Recognition of a dCTP deaminase by a helical minibinder

The starting design is a 63-residue minibinder set against the strands and loops of dCTP deaminase from Chloroflexota. Every structure and binding outcome described here comes from prediction, not measurement.

Target: MILSDNDLRESLKSQHIKVDPLPDLNSQLGPASLDFRLGHELRVFDYGRRGYIDTREEVPEDLFRTINIQDNEPFVIQPGELVLANTFESLEIPPDLLARLDGRSSLGRLGIIVHGTAGLFHPGWRGKPTLELANLGRMAVALYPMMKICTFTFHKLTDSSSRPYGDTINPKYMNQKTPAPSKLWAEFSQENP

Starting design: MSRSDRRQIYYNIEFVYEWMVKQGLPVTPESLLKRFRRQANRYRLVSDRYLLRAARRVLRERQ

Modelled complex:
Amino acid sequence: MILSDNDLRESLKSQHIKVDPLPDLNSQLGPASLDFRLGHELRVFDYGRRGYIDTREEVPEDLFRTINIQDNEPFVIQPGELVLANTFESLEIPPDLLARLDGRSSLGRLGIIVHGTAGLFHPGWRGKPTLELANLGRMAVALYPMMKICTFTFHKLTDSSSRPYGDTINPKYMNQKTPAPSKLWAEFSQENP
Amino acid sequence: MSRSDRRQIYYNIEFVYEWMVKQGLPVTPESLLKRFRRQANRYRLVSDRYLLRAARRVLRERQ
Repeated sequence: MILSDNDLRESLKSQHIKVDPLPDLNSQLGPASLDFRLGHELRVFDYGRRGYIDTREEVPEDLFRTINIQDNEPFVIQPGELVLANTFESLEIPPDLLARLDGRSSLGRLGIIVHGTAGLFHPGWRGKPTLELANLGRMAVALYPMMKICTFTFHKLTDSSSRPYGDTINPKYMNQKTPAPSKLWAEFSQENP
Repeated sequence: MSRSDRRQIYYNIEFVYEWMVKQGLPVTPESLLKRFRRQANRYRLVSDRYLLRAARRVLRERQ
């Protein structure tokens, strides 16, 4: 079941869904969704230092350059560019819900995607959602911190997960405070039982 | 460098110029270049000499 706007109001009021800072419901609450805003920290690929990524190797520290943008300072995303960002808000998902992140159609019409895959956020997940901003268009697009950048829907499970995200052996993306690079390499470095 | 890349660079520097003016920041070819390079990593390998010429062109066309 998808939570309605009234369900979301109640869940935020009761802290069943924890969002910090608390959303401005007049601007961020939709009919069955909750908009999140673009944060101030971005990580851009410094591909001039490398020609490829080996998925079996740890992502090198010098693959990314961190940019912090000021209030009212745009980030100009170039055609063909992939940039890691986060939402301004942090999110904590209870064990009986999962969340899905979607892009906004307004941004999609400008050629901007905000997640390369279905943005599934598991029960028990917490942190600042990481965005994978990509410009599929042919023109540079200016993005601003605090603009509504993505949309979350919340889905009630028929039964609580027996293995919430925090209970996995290696929760790669838990407690994110900054945009997080891929940790795919960790899947190759651990022994399987 | 393609004709499309040169146009894109010019328009991006022009956007940076307009933003800096609105913020009341001092605008010189060097400050434009510094601001442009904070973010436009796609053009990281384009020479400073070229970018300064583009920045000077943007400024001249505003006079």

On the binder's first helix, N12 hydrogen-bonds to target Q78, F15 rests on target P74, V76 and A142, and W19 lies along target N72 to P74. On the second, R35 and R38 form salt bridges with target E73, while Q39 hydrogen-bonds to that glutamate and the nearby target backbone. In the following loop, N41 bonds to target R65 and the F45 backbone, R42 leans on target Q78, and R44 pairs with target D46. This design is the current lead at the outset.

The R37->E, Q39->D, R42->A mutant should bind the target about as avidly as the current lead, which stays. Binder D39 keeps a hydrogen bond to the target's V76 backbone but gives up target E73 and I67. Binder A42 exchanges arginine's bond to target P79 for a backbone bond to target E81, so gains may offset losses.

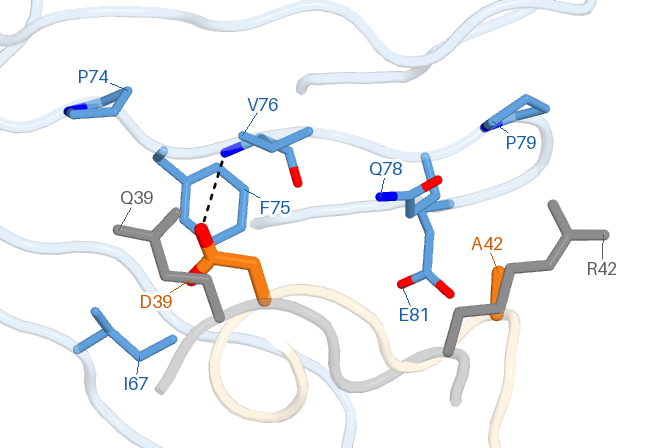
Q39->D and R42->A near target V76, Q78 and E81, with old side chains gray, new ones orange and target residues blue. Throughout, dashed lines are the polar contacts of just the one model drawn; a bond that most other predictions lack is treated as absent in the text.

The Q8->F, R35->K, Q39->L, R42->S variant should bind about as well as the current lead, and is not kept. Binder K35 preserves the salt bridge to target E73, and L39 replaces glutamine's polar grip with packing and a backbone bond to target V76. Binder F8 settles on target P79, M139 and A140, and S42 bonds to target E81, without net benefit.

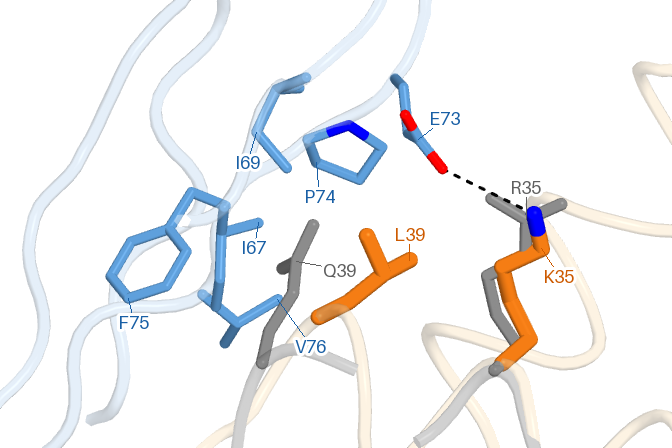
Q39->L and R35->K beside target E73, P74 and V76.

Making F15->V, W19->A, R35->H and Q39->L in the binder is predicted to weaken binding. The complex cannot be modelled reliably, so the new contacts are unknown. Removing both aromatic rings from target P74 is a plausible cause, especially as L39 is tolerated in the previous design.

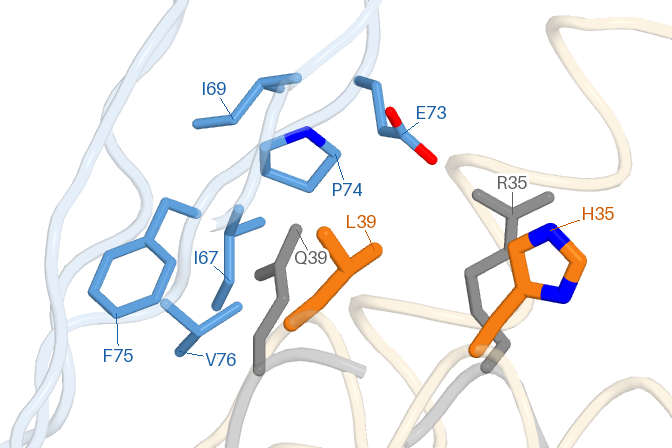
Q39->L and R35->H with target E73, P74 and F75.

The W19->H, R35->H, Q39->Y, R44->V mutant should bind less avidly than the current lead. Its placement is uncertain, but mostly neutral histidine and nonpolar valine are unlikely to replace the arginines' salt bridges to target E73 and D46.

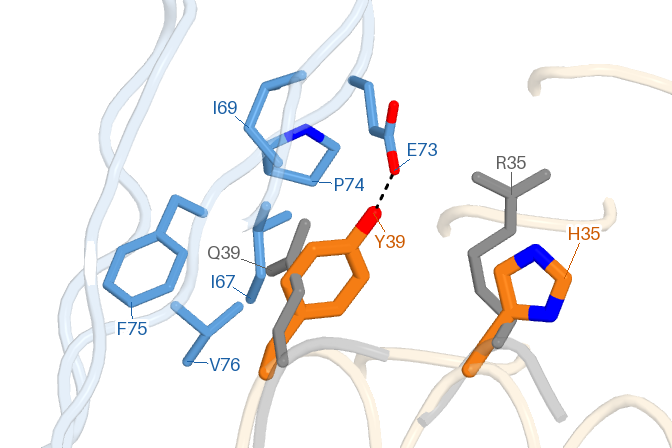
Q39->Y and R35->H near target I67, E73 and F75.

The F15->L, Q39->R, R42->Q, R44->V variant should bind less tightly than the current lead. No dependable arrangement emerges. The binder loses both the ring over target V76 and the charge facing target D46, and either could matter.

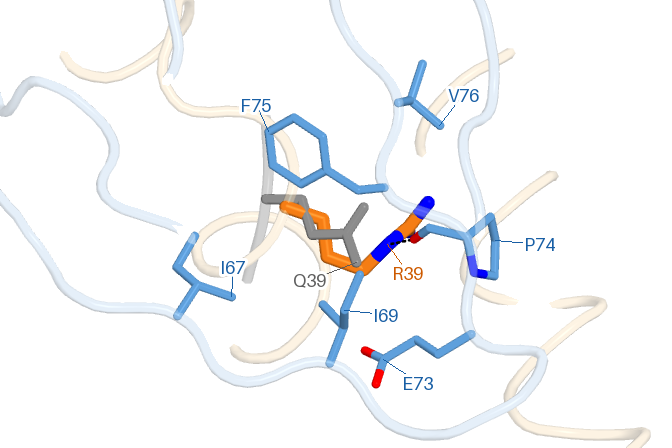
Q39->R beside target I67, E73 and V76.

Introducing R37->K and R42->D is expected to weaken binding. The binder's position is unresolved, but R37 only grazes target R65 and lysine keeps its charge, so suspicion falls on D42. Since earlier designs tolerate alanine and serine there, repulsion from target E81 is a likelier cause than loss of arginine.

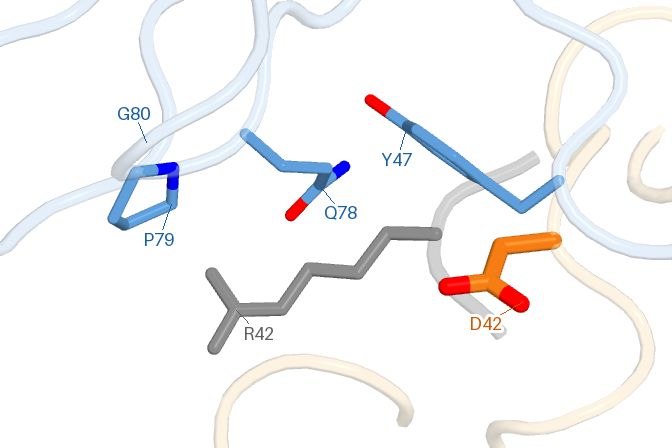
R42->D among target Y47, Q78 and P79.

The F15->I, Q39->T, N41->Y mutant should bind less avidly than the current lead. It alters the side chains that meet target P74, E73 and R65 all at once, and without a trustworthy model their effects cannot be separated.

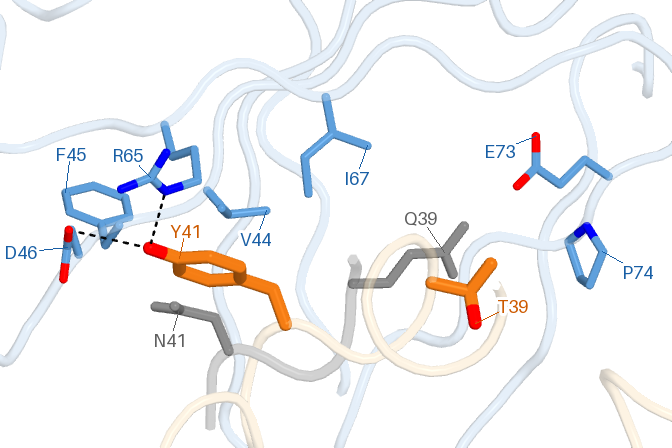
Q39->T and N41->Y with target F45, R65 and E73.

The Q39->M, R42->F variant should bind more tightly than the current lead, and replaces it. Binder M39 lies against target P74 and bonds backbone to backbone with target V76. Binder F42 gives up the bond to target P79 but spreads over target Y47, Q78 and E81, while binder L45 reaches target G48. Broader packing appears to outweigh the lost hydrogen bonds, though neither mutation can be credited alone.

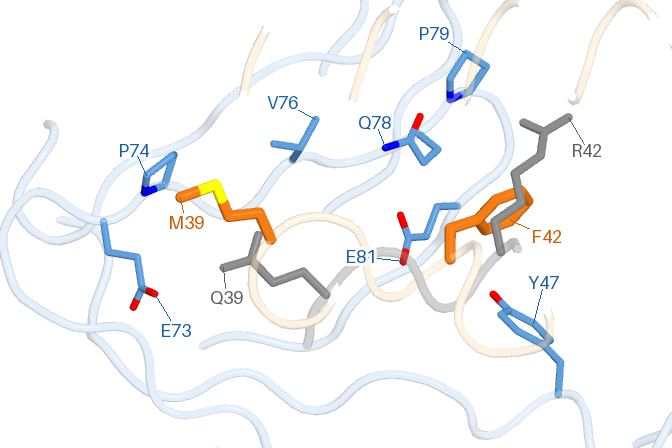
Q39->M and R42->F near target Y47, P74, Q78 and E81.

Combining the reversion M39->Q with R44->E is predicted to weaken binding. The new geometry is uncertain, but glutamate puts a negative charge where binder R44 pairs with target D46, plausibly turning attraction into repulsion. The reversion may also contribute.

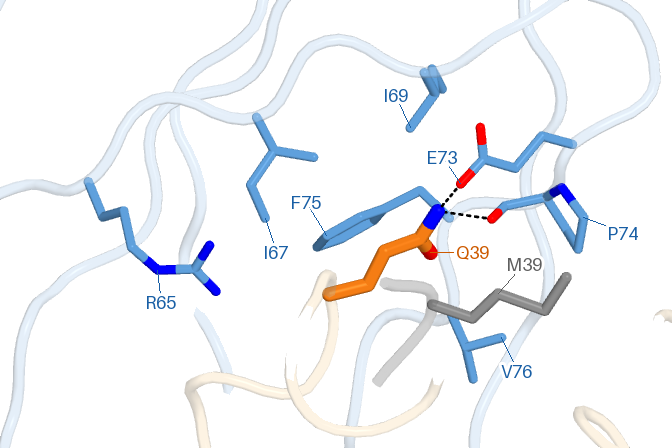
M39->Q beside target E73, P74 and V76.

The A40->T mutant should bind more avidly than the current lead, and is carried forward. Alanine only skims target V76 and Q78, and threonine adds similarly light contact with target R65 and F75, which hardly explains the gain. The effect may be indirect: binder Q8 now bonds to target Q78 and binder N41 regains the target's F45 backbone, although binder F42 loses some packing.

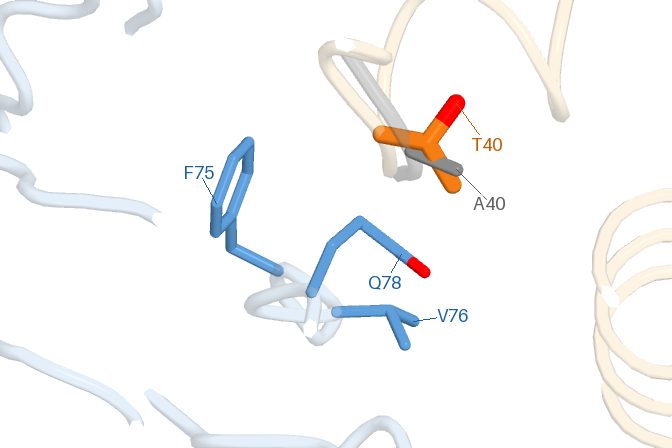
A40->T next to target F75, V76 and Q78.

The N12->L, F15->Y, Y43->A variant should bind less tightly than the current lead. Binder L12 cannot keep the hydrogen bond to target Q78, and A43 no longer reaches target Y47. Binder Y15 gains a bond to target Y144 while leaving target A142, which apparently does not repay these losses.

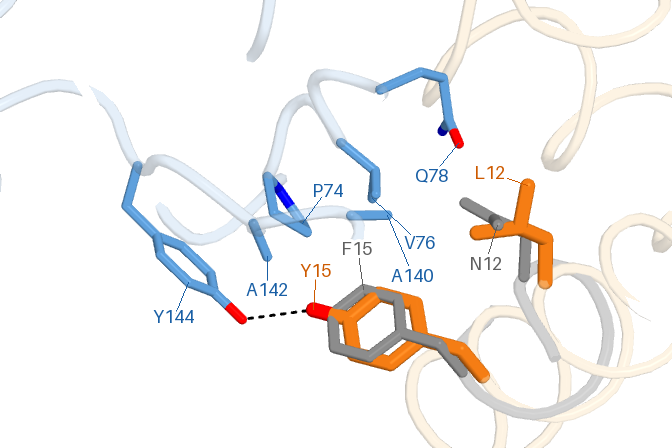
F15->Y and N12->L with target V76, Q78 and Y144.

Placing F15->I, W19->F and R37->K in the binder is predicted to weaken binding greatly. No clear binding mode results. Isoleucine lacks the flat face that covers target P74 and V76, and phenylalanine lacks tryptophan's hydrogen-bond donor for the target's N72 backbone, so both may be costly.

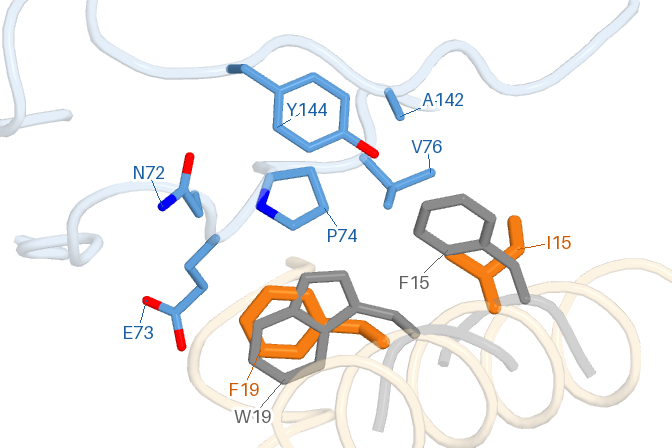
W19->F and F15->I near target N72, P74 and V76.

The F15->A mutant should bind far less avidly than the current lead. Although the complex is poorly defined, this lone mutation isolates the binder's ring. A methyl group presumably leaves the nonpolar patch of target P74, V76 and A142 uncovered.

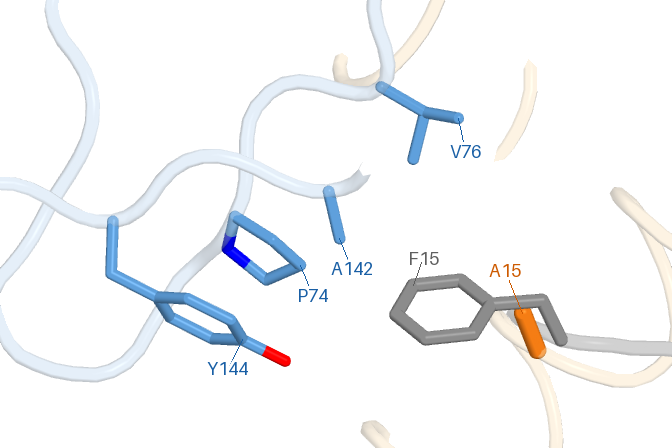
F15->A facing target P74, V76 and A142.

The N12->L, Y43->V variant should bind less tightly than the current lead. The hydrogen bond to target Q78 and the contact with target Y47 disappear again, now with binder F15 intact, suggesting that at least one of the mutated positions matters in itself.

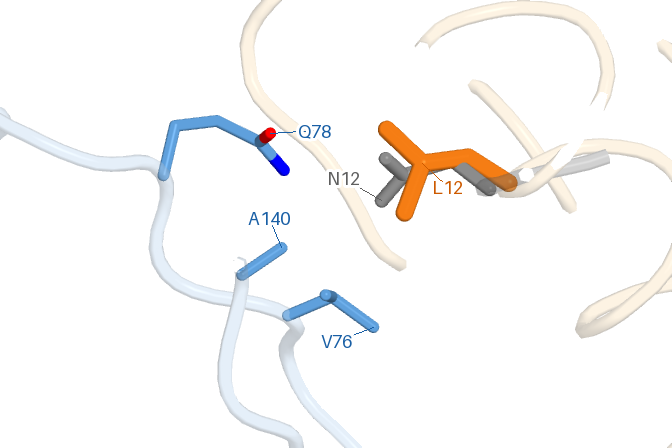
N12->L beside target V76, Q78 and A140.

The aliphatic substitutions W19->L, T40->L, N41->I and F42->I are expected to weaken binding sharply. The binder cannot be placed with confidence. These side chains cannot reproduce the hydrogen bonds to target N72, F45 and R65, which suggests that hydrophobicity alone is insufficient.

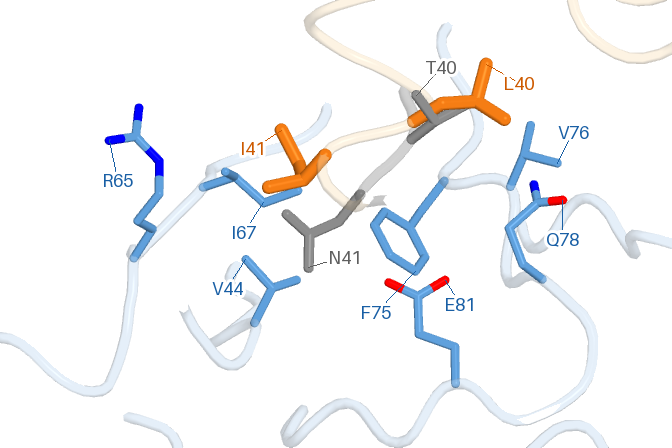
N41->I and T40->L among target V44, R65 and V76.

The F15->M, M39->E mutant should bind much less avidly than the current lead. Its contacts are unresolved, but flexible methionine is probably a poor substitute for the ring. Binder E39 could also repel target E73, though the earlier tolerance of aspartate there makes this less certain.

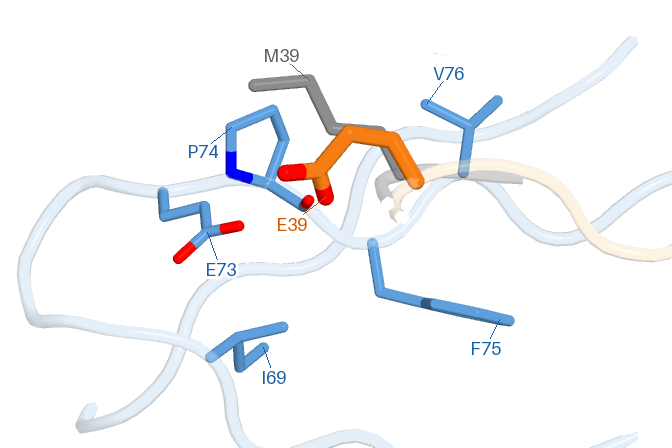
M39->E near target E73, P74 and V76.

The N12->T, M39->V, N41->H variant should bind more tightly than the current lead, and takes its place. Binder T12 retains the hydrogen bond to target Q78, and V39 keeps its backbone bond to target V76 while also nestling against it. Binder H41 trades asparagine's hydrogen bonds for a wider seat on target V44, I67 and F75, and binder T40 bonds to the target's V76 backbone. Together these may outweigh binder W19's retreat from target N72 and E73.

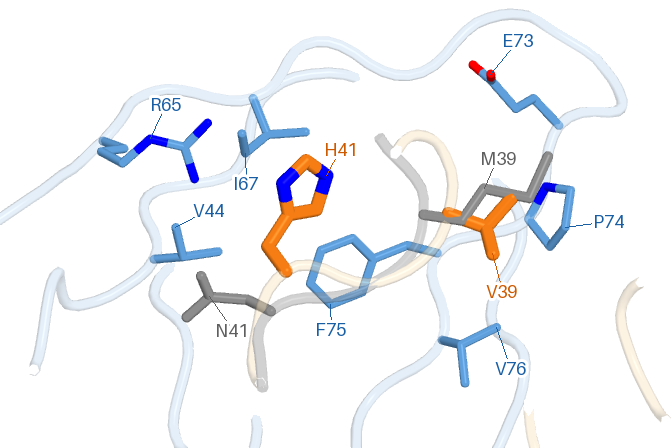
N41->H and M39->V with target V44, I67, F75 and V76.

Making Q8->L, V39->M, Y43->F and R53->A in the binder is predicted to strengthen binding, and all are kept. Like their predecessors, binder L8, M39 and F43 meet target P79, P74 and Q78 respectively, while position 53 makes no lasting contact. Binder W19 recovers target N72 and E73, but binder R38 loses its bond to target N68. These shifts do not clearly explain the gain.

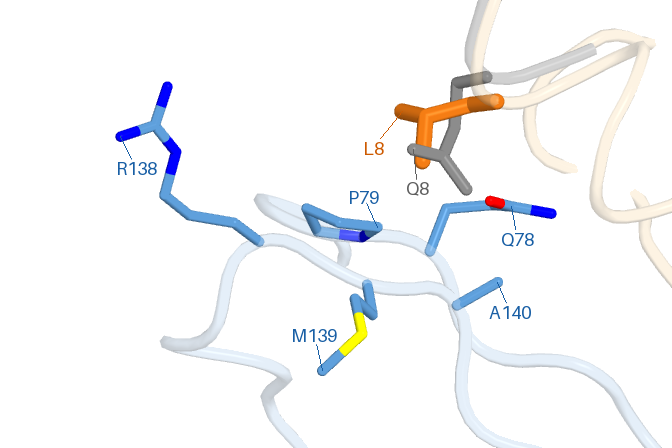
Q8->L beside target Q78, P79 and A140.

This last design is the best overall, and is predicted to bind far better than the start, with a confidently modelled interface.

Final design: MSRSDRRLIYYTIEFVYEWMVKQGLPVTPESLLKRFRRMTHFFRLVSDRYLLAAARRVLRERQ

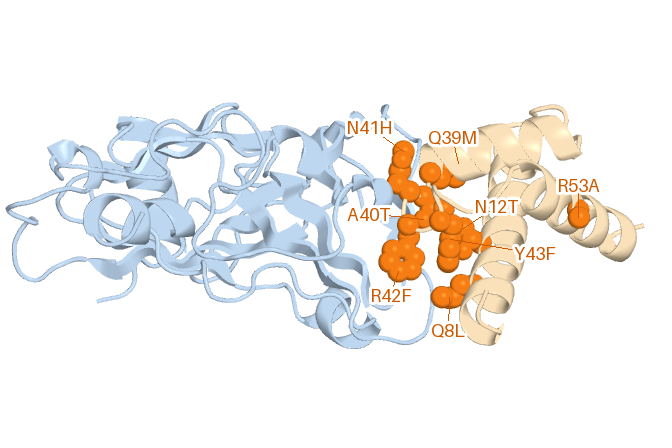
The whole final complex, with the target pale blue, the binder pale orange and side chains that differ from the start as orange spheres.

The predictions favor a binder that covers the target's stretch from E73 to Q78. The clearest requirement is binder F15 over target P74, V76 and A142, with W19 alongside. Binder positions 12 and 40 suit small polar side chains such as threonine, which can bond to target Q78. Binder position 39 accepts methionine or valine, its backbone paired with target V76. In the binder's loop, the best combinations place histidine at 41 against target V44, I67 and F75, and aromatic rings at 42 and 43. Positive charges at binder 35, 38 and 44 complement target E73 and D46. The predictions argue most directly against removing the binder's F15 ring. On the weaker evidence of combined mutations, they also discourage replacing W19 or R44, or using leucine at 12, aspartate at 42 or a small side chain at 43.